Substitutions in a nanobody designed against glutaredoxin 1

Target, glutaredoxin 1 from Francisellaceae: MKVKIYTRNGCPYCVWAKQWFEENNIAFDETIIDDYAQRSKFYDEMNQSGKVIFPISTVPQIFIDDEHIGGFTELKANADKILNKK

Starting nanobody: EVQLVESGGGLVQPGRSLTLSCAASGFTFSLRSSGWYRQAPGKQRELVAAINSFRTYYIDSVRGRFTISRDNAKNSIYLQMNSLRPEDTALYYCARAVYDYRLKENVLYWGQGTQVTVSS

The predicted pose of the binder on its target:
């Protein structure tokens, strides 16, 4: 299972998402985008790329096996399906 | 090269149903997310529904009436459209995101569109 998460420092939902992966013994690769301009450009690029299942404007953003899940709310909502792929 | 073929559009009365189909060929890429978009005359193209391996997504105006599904064996996605309304009249496009292993990124492909007209 390949997990990629995009975050920023000072983001509680980012911490909770990482904690959820850690508690379930799932490794993840994190890219931290603290700069506001770089983060805004990231959203625009993702929204035009076909990589996201819905338009994004926040972090965290979570990809599992290169498929977009969403943020922490969506991680929780799909937790059973994700754990069954583990 | 990925090719997308849409079908299933037509003229129907309000309250009726249609099923749209989108078949993909070009098997050098793995499918990621897929979706249906629509464009009414004089309006911007809008997302209607999307699907990937984990979940579906719908815009509010179609939630509960439209259902997206996918059949990986046929490399196809479908849009079941129930309780059709005149405001659903549009050219409906299939969009498929396909992971290109050479570019290490998703590439978005579009079909030609299939017309849905809901009128008395």
């Amino acid at each position: 299972m390949k997990v990629k998460i995009y975050t920023r420092n000072g983001c509680p939902y980012c911490v909770w998402a990482k904690q959820w992966f850690e508690e379930n013994n799932i490794a993840f690769d994190e890219t931290i985008i603290d700069d506001y301009a770089q983060r805004s450009k990231f959203y625009d690029e993702m929204n035009q790329s076909g990589k996201v299942i819905f338009p994004i404007s926040t972090v965290p953003q979570i990809f599992i096996d290169d498929e977009h899940i969403g943020g922490f709310t969506e991680l929780k909502a799909n937790a059973d399906k994700i754990l069954n792929k583990k | 090269e990925v090719q997308l073929v849409e079908s299933g559009g037509g003229l129907v009365q309000p309250g009726r149903s249609l099923t749209l189909s989108c078949a993909a060929s070009g098997f050098t890429f793995s499918l990621r997310s897929s979706g249906w978009y629509r464009q009414a005359p004089g309006k911007q193209r809008e997302l209607v529904a999307a699907i990937n391996s984990f979940r579906t997504y719908y815009i509010d105006s179609v939630r509960g009436r439209f259902t997206i599904s996918r059949d990986n064996a046929k490399n196809s996605i479908y849009l079941q459209m129930n309780s059709l309304r005149p405001e659903d009249t549009a050219l409906y496009y299939c969009a498929r995101a396909v992971y290109d292993y050479r570019l290490k990124e998703n590439v978005l492909y579009w079909g030609q569109g299939t017309q849905v007209t809901v009128s008395s």

The site comprised a target loop carrying the hydrophobic Ile53 and Phe54, a strand-and-turn segment with the acidic Asp65, Asp66 and Glu67, and a helical stretch bearing Lys81 and Lys85. Numbering is sequential along each chain and follows no antibody scheme. All structures and outcomes came from computational prediction, and none was measured.

1. The first variant changed Asn52 to His and Ser53 to Asn in CDR2. Asn52 had touched target Ile53 and hydrogen-bonded to the His68 backbone, while Ser53 bonded to target Glu67 and Lys81. The result was a large predicted loss. No reliable pose emerged, perhaps because larger side chains disturbed these closely spaced bonds.

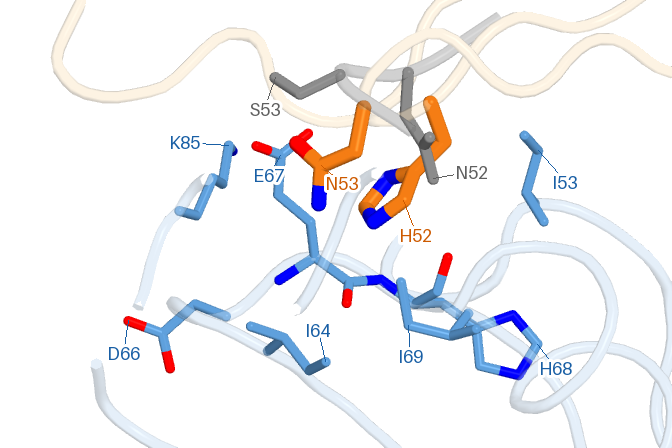
Asn52 to His and Ser53 to Asn overlaid on the earlier pose, with old side chains gray, new ones orange and target residues, including Glu67 and His68, blue. In every panel, a dashed line is a polar contact in that particular model; the description keeps to bonds found in a majority of the models.

2. Ser33 to Ile, Asn52 to Met, Tyr99 to Lys and Asn106 to Gln came next. The old residues had met target Gly50, His68, Asp66 (faintly) and Lys51, respectively. This variant was predicted to bind far worse and could not be placed reliably. Losing the backbone-binding polar groups at 33 and 52 may have contributed.

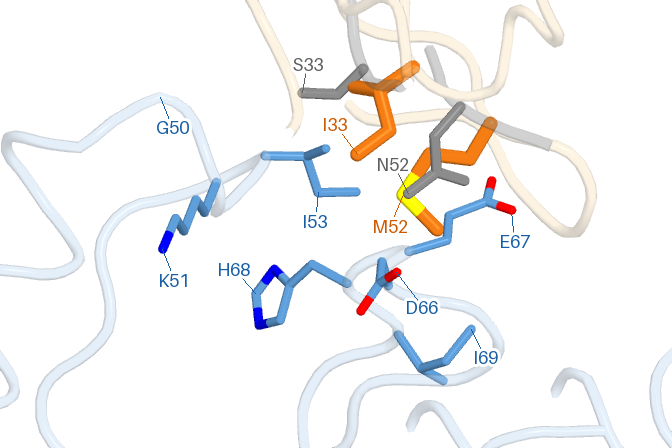
Asn52 to Met and Ser33 to Ile near target Gly50, Ile53 and His68.

3. Tyr57 to Phe, Ala97 to Glu, Asn106 to Gln and Leu108 to Gln altered residues lying against target Phe54, Gly50 and Lys51. The set was predicted to be damaging. Its pose was uncertain, so the contacts offered no explanation.

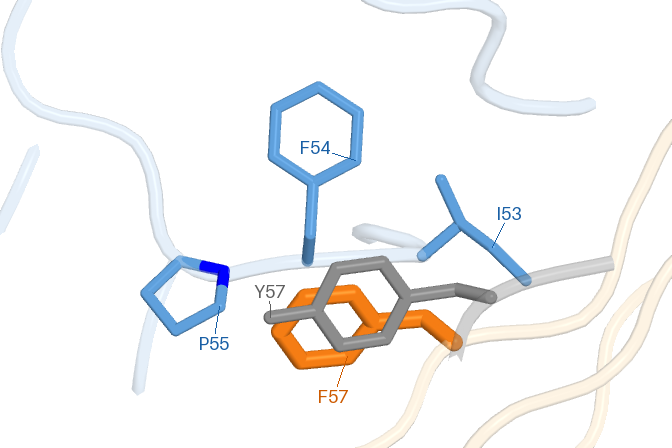
Tyr57 to Phe beside target Ile53, Phe54 and Pro55.

4. Ile51 to Val, Asn52 to Asp and Arg55 to Ser, all around target Ile53, accompanied Asn106 to Asp beside target Lys51. A large predicted loss followed, with no dependable pose. The added negative charge may have suited the target's acidic turn poorly.

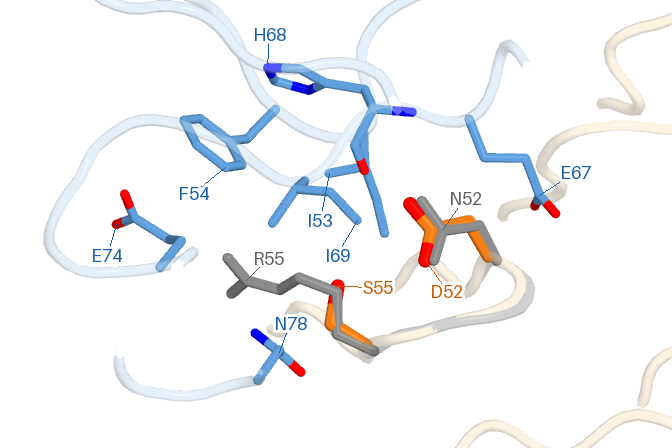
Arg55 to Ser and Asn52 to Asp overlaid on the earlier pose, near target Ile53, Phe54 and His68.

5. This variant combined Arg32 to Gly, Arg55 to Gly, Leu103 to Thr and Asn106 to Glu. Arg32 had formed a salt bridge with target Asp66, Arg55 and Asn106 had touched the target loop, and Leu103 had no lasting partner. Predicted binding was far worse and the pose unresolved, possibly reflecting the missing salt bridge and more flexible loops.

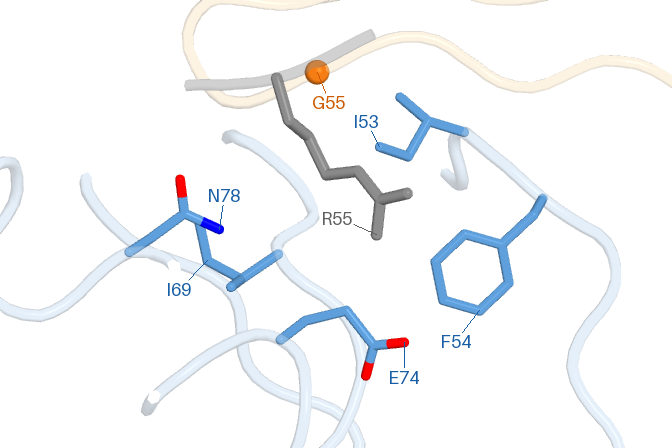
Arg55 to Gly near target Ile53, Phe54 and Ile69.

6. Ser33 to Leu, Arg55 to Gly, Ala97 to Pro and Glu105 to Tyr were made together. Ser33 had bonded to target Gly50, which Ala97 grazed; Arg55 had rested on target Ile53 and Phe54, and Glu105 was unengaged. This was a predicted gain, and all four were carried forward. Leu33 now packed against target Lys51 and Ile53, while Gly55 and Pro97 made only glancing contact and Tyr105 none that persisted. Nonpolar packing by leucine plausibly outweighed the lost hydrogen bond, though its effect was not isolated.

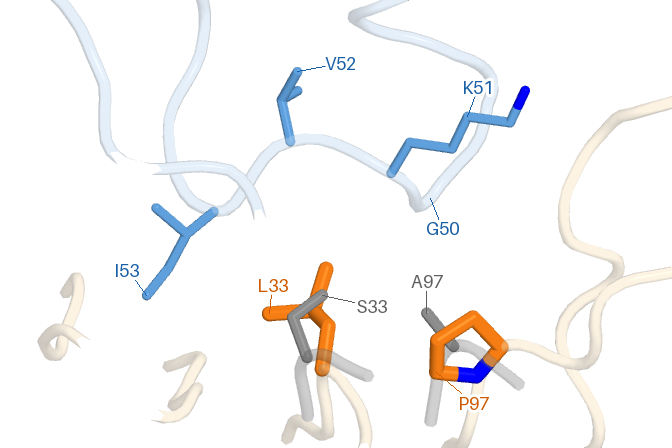
Ser33 to Leu and Ala97 to Pro beside target Gly50, Lys51 and Ile53.

7. Phe54 to Trp came with Leu31 to Ile, Lys104 to Asn and Asn106 to Arg. Binder Phe54 had occupied a pocket between target Ile64, Glu67, Ile69 and the helix; the others made little or no contact. The substitutions were predicted to be tolerated, without gain, and were not kept. Trp54 also reached target Ile82, suggesting room for bulk but little reward for it.

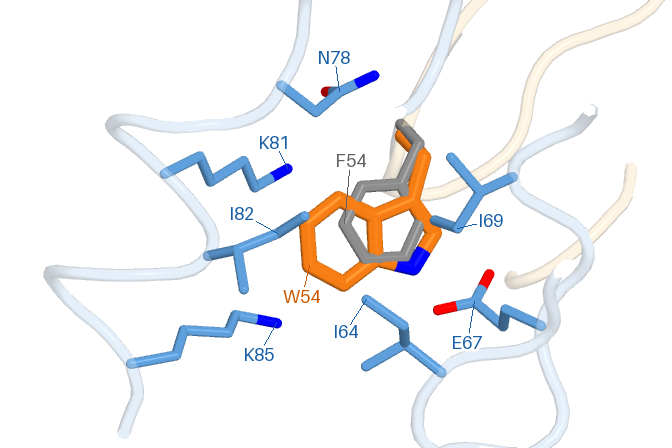
Phe54 to Trp among target Ile64, Ile69, Lys81 and Ile82.

8. In CDR1, Leu31 to Ser changed a residue without a stable contact, and Leu33 to Ser changed the one against target Lys51 and Ile53. The pair was predicted to be very damaging. No pose could be trusted, and lost packing at 33 seemed the likelier cause.

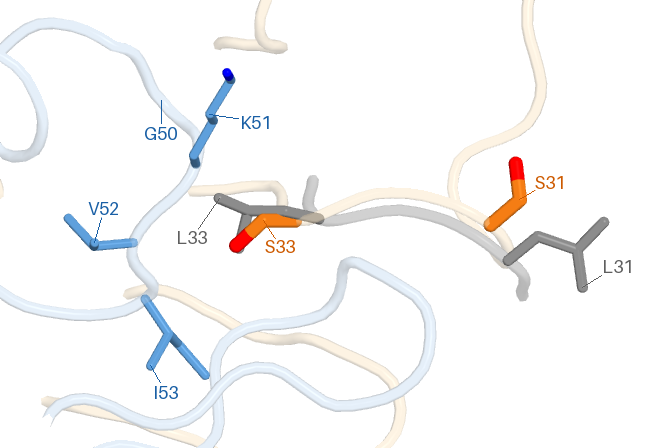
Leu33 to Ser and Leu31 to Ser, with target Lys51 and Ile53.

9. Ala50 to Arg, Ile51 to Leu, Ser53 to Glu and Asn106 to Phe followed. Ser53 had bonded to target Glu67 and Lys81, whereas the others only brushed the target. The predicted loss was large. Arg50 reached target Val52 and Ile53, and Glu53 paired with target Lys85, but the bonds to Glu67 vanished. A carboxylate beside that acidic residue may have cost more than the new contacts returned.

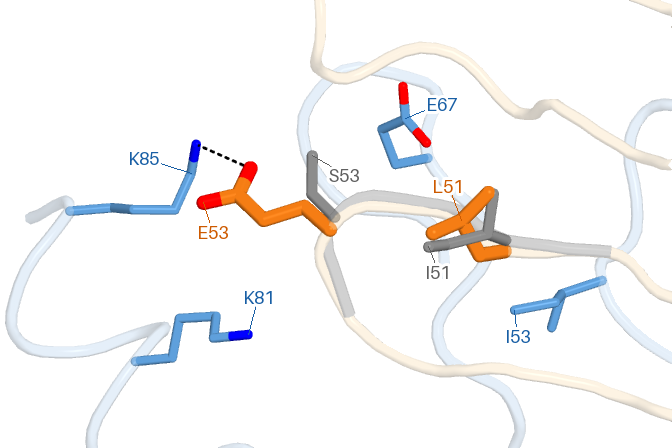
Ser53 to Glu and Ile51 to Leu, with target Ile53, Glu67 and Lys85.

10. Tyr57 to Arg replaced a ring lying across target Ile53, Phe54 and Pro55, and Leu108 to Arg replaced a light contact with target Gly50. The variant was predicted to bind much worse. Arg57 kept the first two contacts but lost Pro55, and Arg108 found no steady partner. This nonpolar patch probably preferred a ring to a flexible, charged chain.

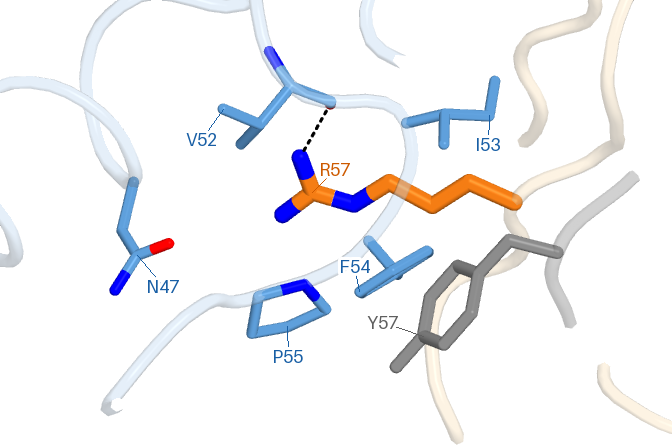
Tyr57 to Arg beside target Ile53, Phe54 and Pro55.

11. Leu31 to Ser, Ser53 to Arg, Phe54 to Ile and Asn106 to Ser were combined. Leu31 had been free, Ser53 bonded to target Glu67 and Lys81, Phe54 filled the pocket, and Asn106 grazed target Ser49. The set was predicted to be advantageous and became the best design so far. Arg53 formed a salt bridge with target Glu67 and bonded to the Asp65 backbone, Ile54 retained target Ile64 and Ile69, and Ser106 bonded to the backbone of target Gln48 and Ser49. Complementary charge and new hydrogen bonds probably shared the credit.

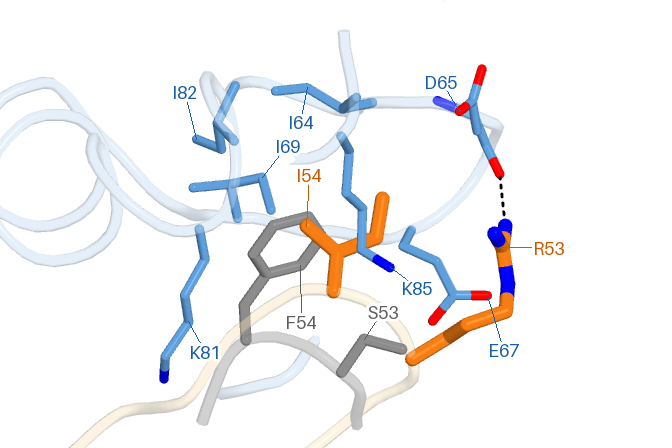
Phe54 to Ile and Ser53 to Arg near target Ile64, Asp65, Glu67 and Ile69.

12. Asn52 to Pro and Arg53 to Lys changed two partners of target Glu67, while Tyr57 to Arg and Pro97 to Asp changed residues against target Phe54 and Gly50. This brought a large predicted loss and no settled pose. Among several possible causes, proline could not reproduce asparagine's bond to target His68.

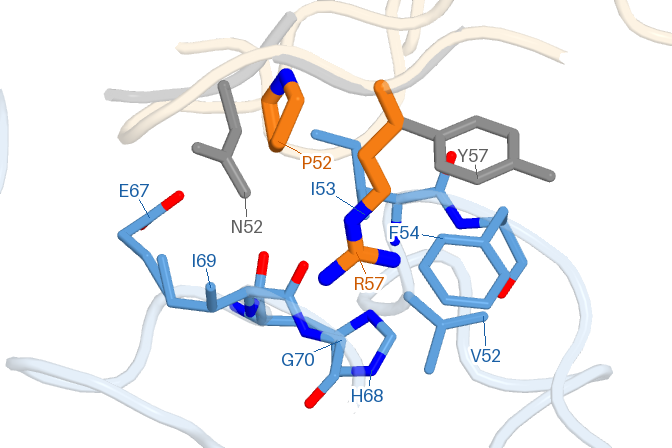
Tyr57 to Arg and Asn52 to Pro overlaid on the earlier pose, near target Ile53, Phe54 and His68.

13. Leu33 to Ser and Ile54 to Phe restored starting residues at the contacts with target Lys51 and Ile53 and with the pocket. Predicted binding fell sharply. The nanobody shifted, Ser33 only skimmed the target, and framework Leu47 lost its contact with target Phe54. Since phenylalanine had served at binder position 54 earlier, this result and variant 8 pointed toward Leu33 as an anchor.

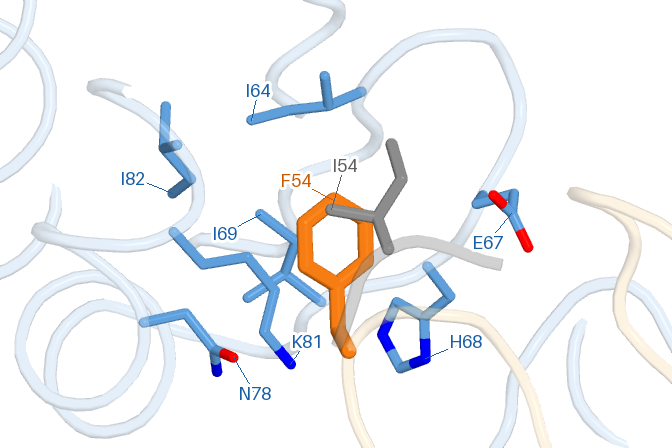
Ile54 to Phe among target Ile64, Glu67, Ile69 and Lys81.

14. Arg53 to His, Tyr57 to Arg, Pro97 to Asn and Tyr105 to Gln replaced partners of target Glu67, Phe54, Gly50 and Gln48, respectively. They were predicted to be strongly damaging. The pose was unreliable, but giving up both the salt bridge and the ring at 57 was a plausible cause.

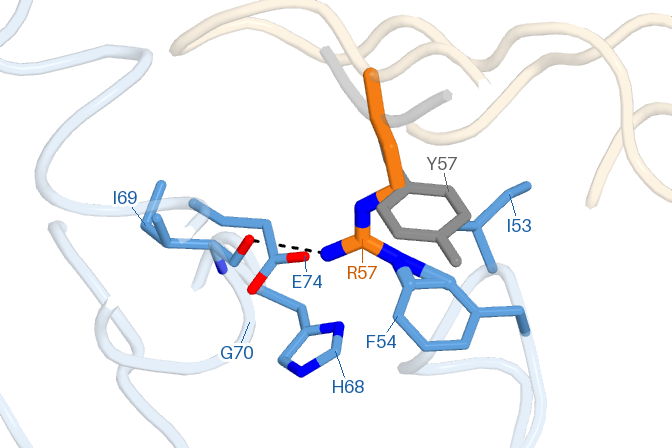
Tyr57 to Arg near target Ile53, Phe54 and Glu74.

15. Asp100 to Asn and Tyr101 to Pro changed CDR3 residues with no persistent target contact. The variant was predicted to bind better, and both were kept. Neither new residue engaged the target, so contacts did not explain the gain. Proline may have stiffened the loop, or removing a negative charge may have helped near an acidic surface.

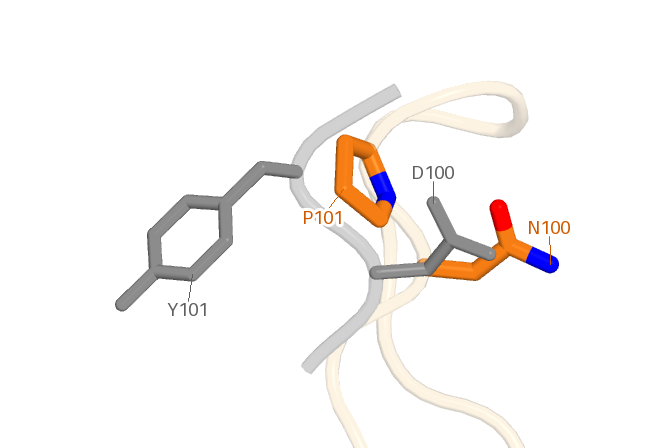
Asp100 to Asn and Tyr101 to Pro, with no target residue close enough to show.

16. Ala50 to Ile, Arg53 to Tyr, Ile54 to Arg and Tyr57 to Met spanned CDR2. Ala50 and Tyr57 had touched target Ile53, Arg53 had paired with target Glu67, and Ile54 sat in the pocket. The outcome was a large predicted loss without a credible pose. Putting charge among the pocket's isoleucines while removing the salt bridge was probably costly.

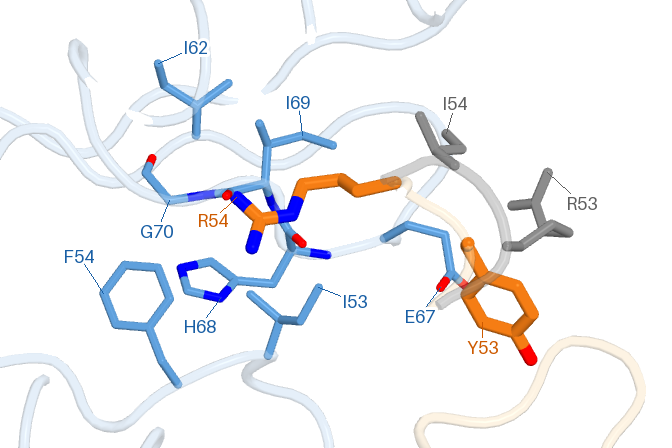
Ile54 to Arg and Arg53 to Tyr overlaid on the earlier pose, near target Glu67, His68 and Ile69.

17. Leu33 to Pro, Ile54 to Val, Gly55 to Arg and Tyr57 to Leu changed the pocket residue and three around target Ile53, which Gly55 only grazed. Binding was predicted to be far worse. Pro33 still met the target loop and Arg55 gained contacts, but Val54 lost target Ile64 and Lys85, and Leu57 lost target Ile53 and Glu74. The smaller side chains apparently covered these surfaces less well.

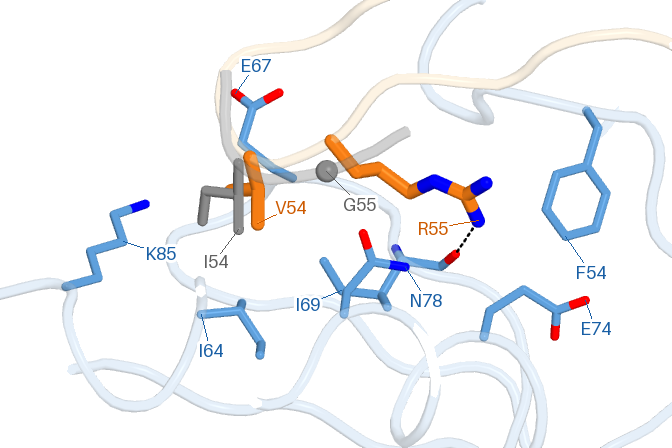
Ile54 to Val and Gly55 to Arg near target Ile64, Ile69 and Glu74.

18. Pro97 to Leu, Pro101 to Tyr, Tyr105 to Glu and Ser106 to Asn all lay in CDR3. Apart from Pro101, the old residues had contacted target Gln48 to Gly50. A large predicted loss resulted. The pose shifted, Leu97 and Asn106 met target Asp66 instead, and Ile54 lost target Ile64. Removing both prolines may have reshaped the loop.

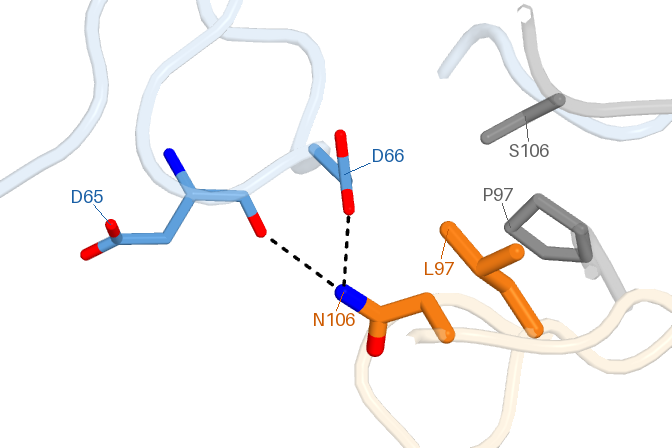
Ser106 to Asn and Pro97 to Leu near target Asp65 and Asp66, with the old binder overlaid on the new pose.

The best design overall was variant 15, which also carried the substitutions of variants 6 and 11. It had a confidently modelled interface and was predicted to bind far better than the start.

Final nanobody: EVQLVESGGGLVQPGRSLTLSCAASGFTFSSRLSGWYRQAPGKQRELVAAINRIGTYYIDSVRGRFTISRDNAKNSIYLQMNSLRPEDTALYYCARPVYNPRLKYSVLYWGQGTQVTVSS

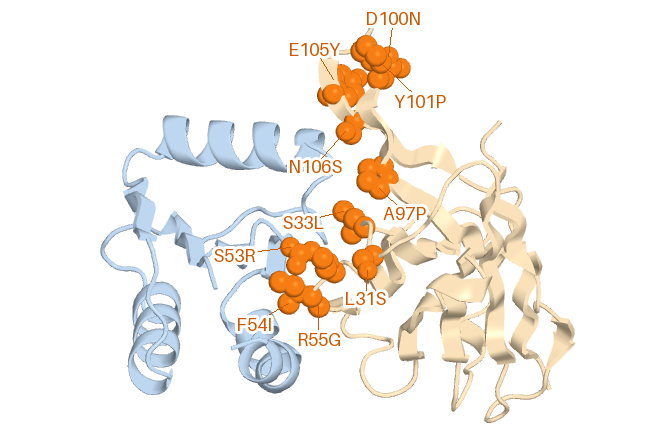
The final complex, with the target pale blue, the binder pale orange and side chains that differ from the start as orange spheres.

The predictions favored nonpolar cover for the target loop around Ile53 and Phe54, supplied by binder Leu33, Leu47, Ala50 and an aromatic Tyr57. The pocket at target Ile64 and Ile69 suited a substantial hydrophobic residue at binder position 54, either isoleucine or an aromatic. Polar anchors came from binder Asn52 on the target His68 backbone, Arg53 against target Glu67, Thr56 at target Asn78 and Lys81, and a small Ser106 on the backbone of target Gln48 and Ser49. Prolines at 97 and 101 may have steadied CDR3.

The predictions disfavored variants that replaced binder Asn52, returned Leu33 to serine, put an acid at 53, or placed arginine at 54 or 57. Because substitutions always came in groups, each of these preferences remains an inference.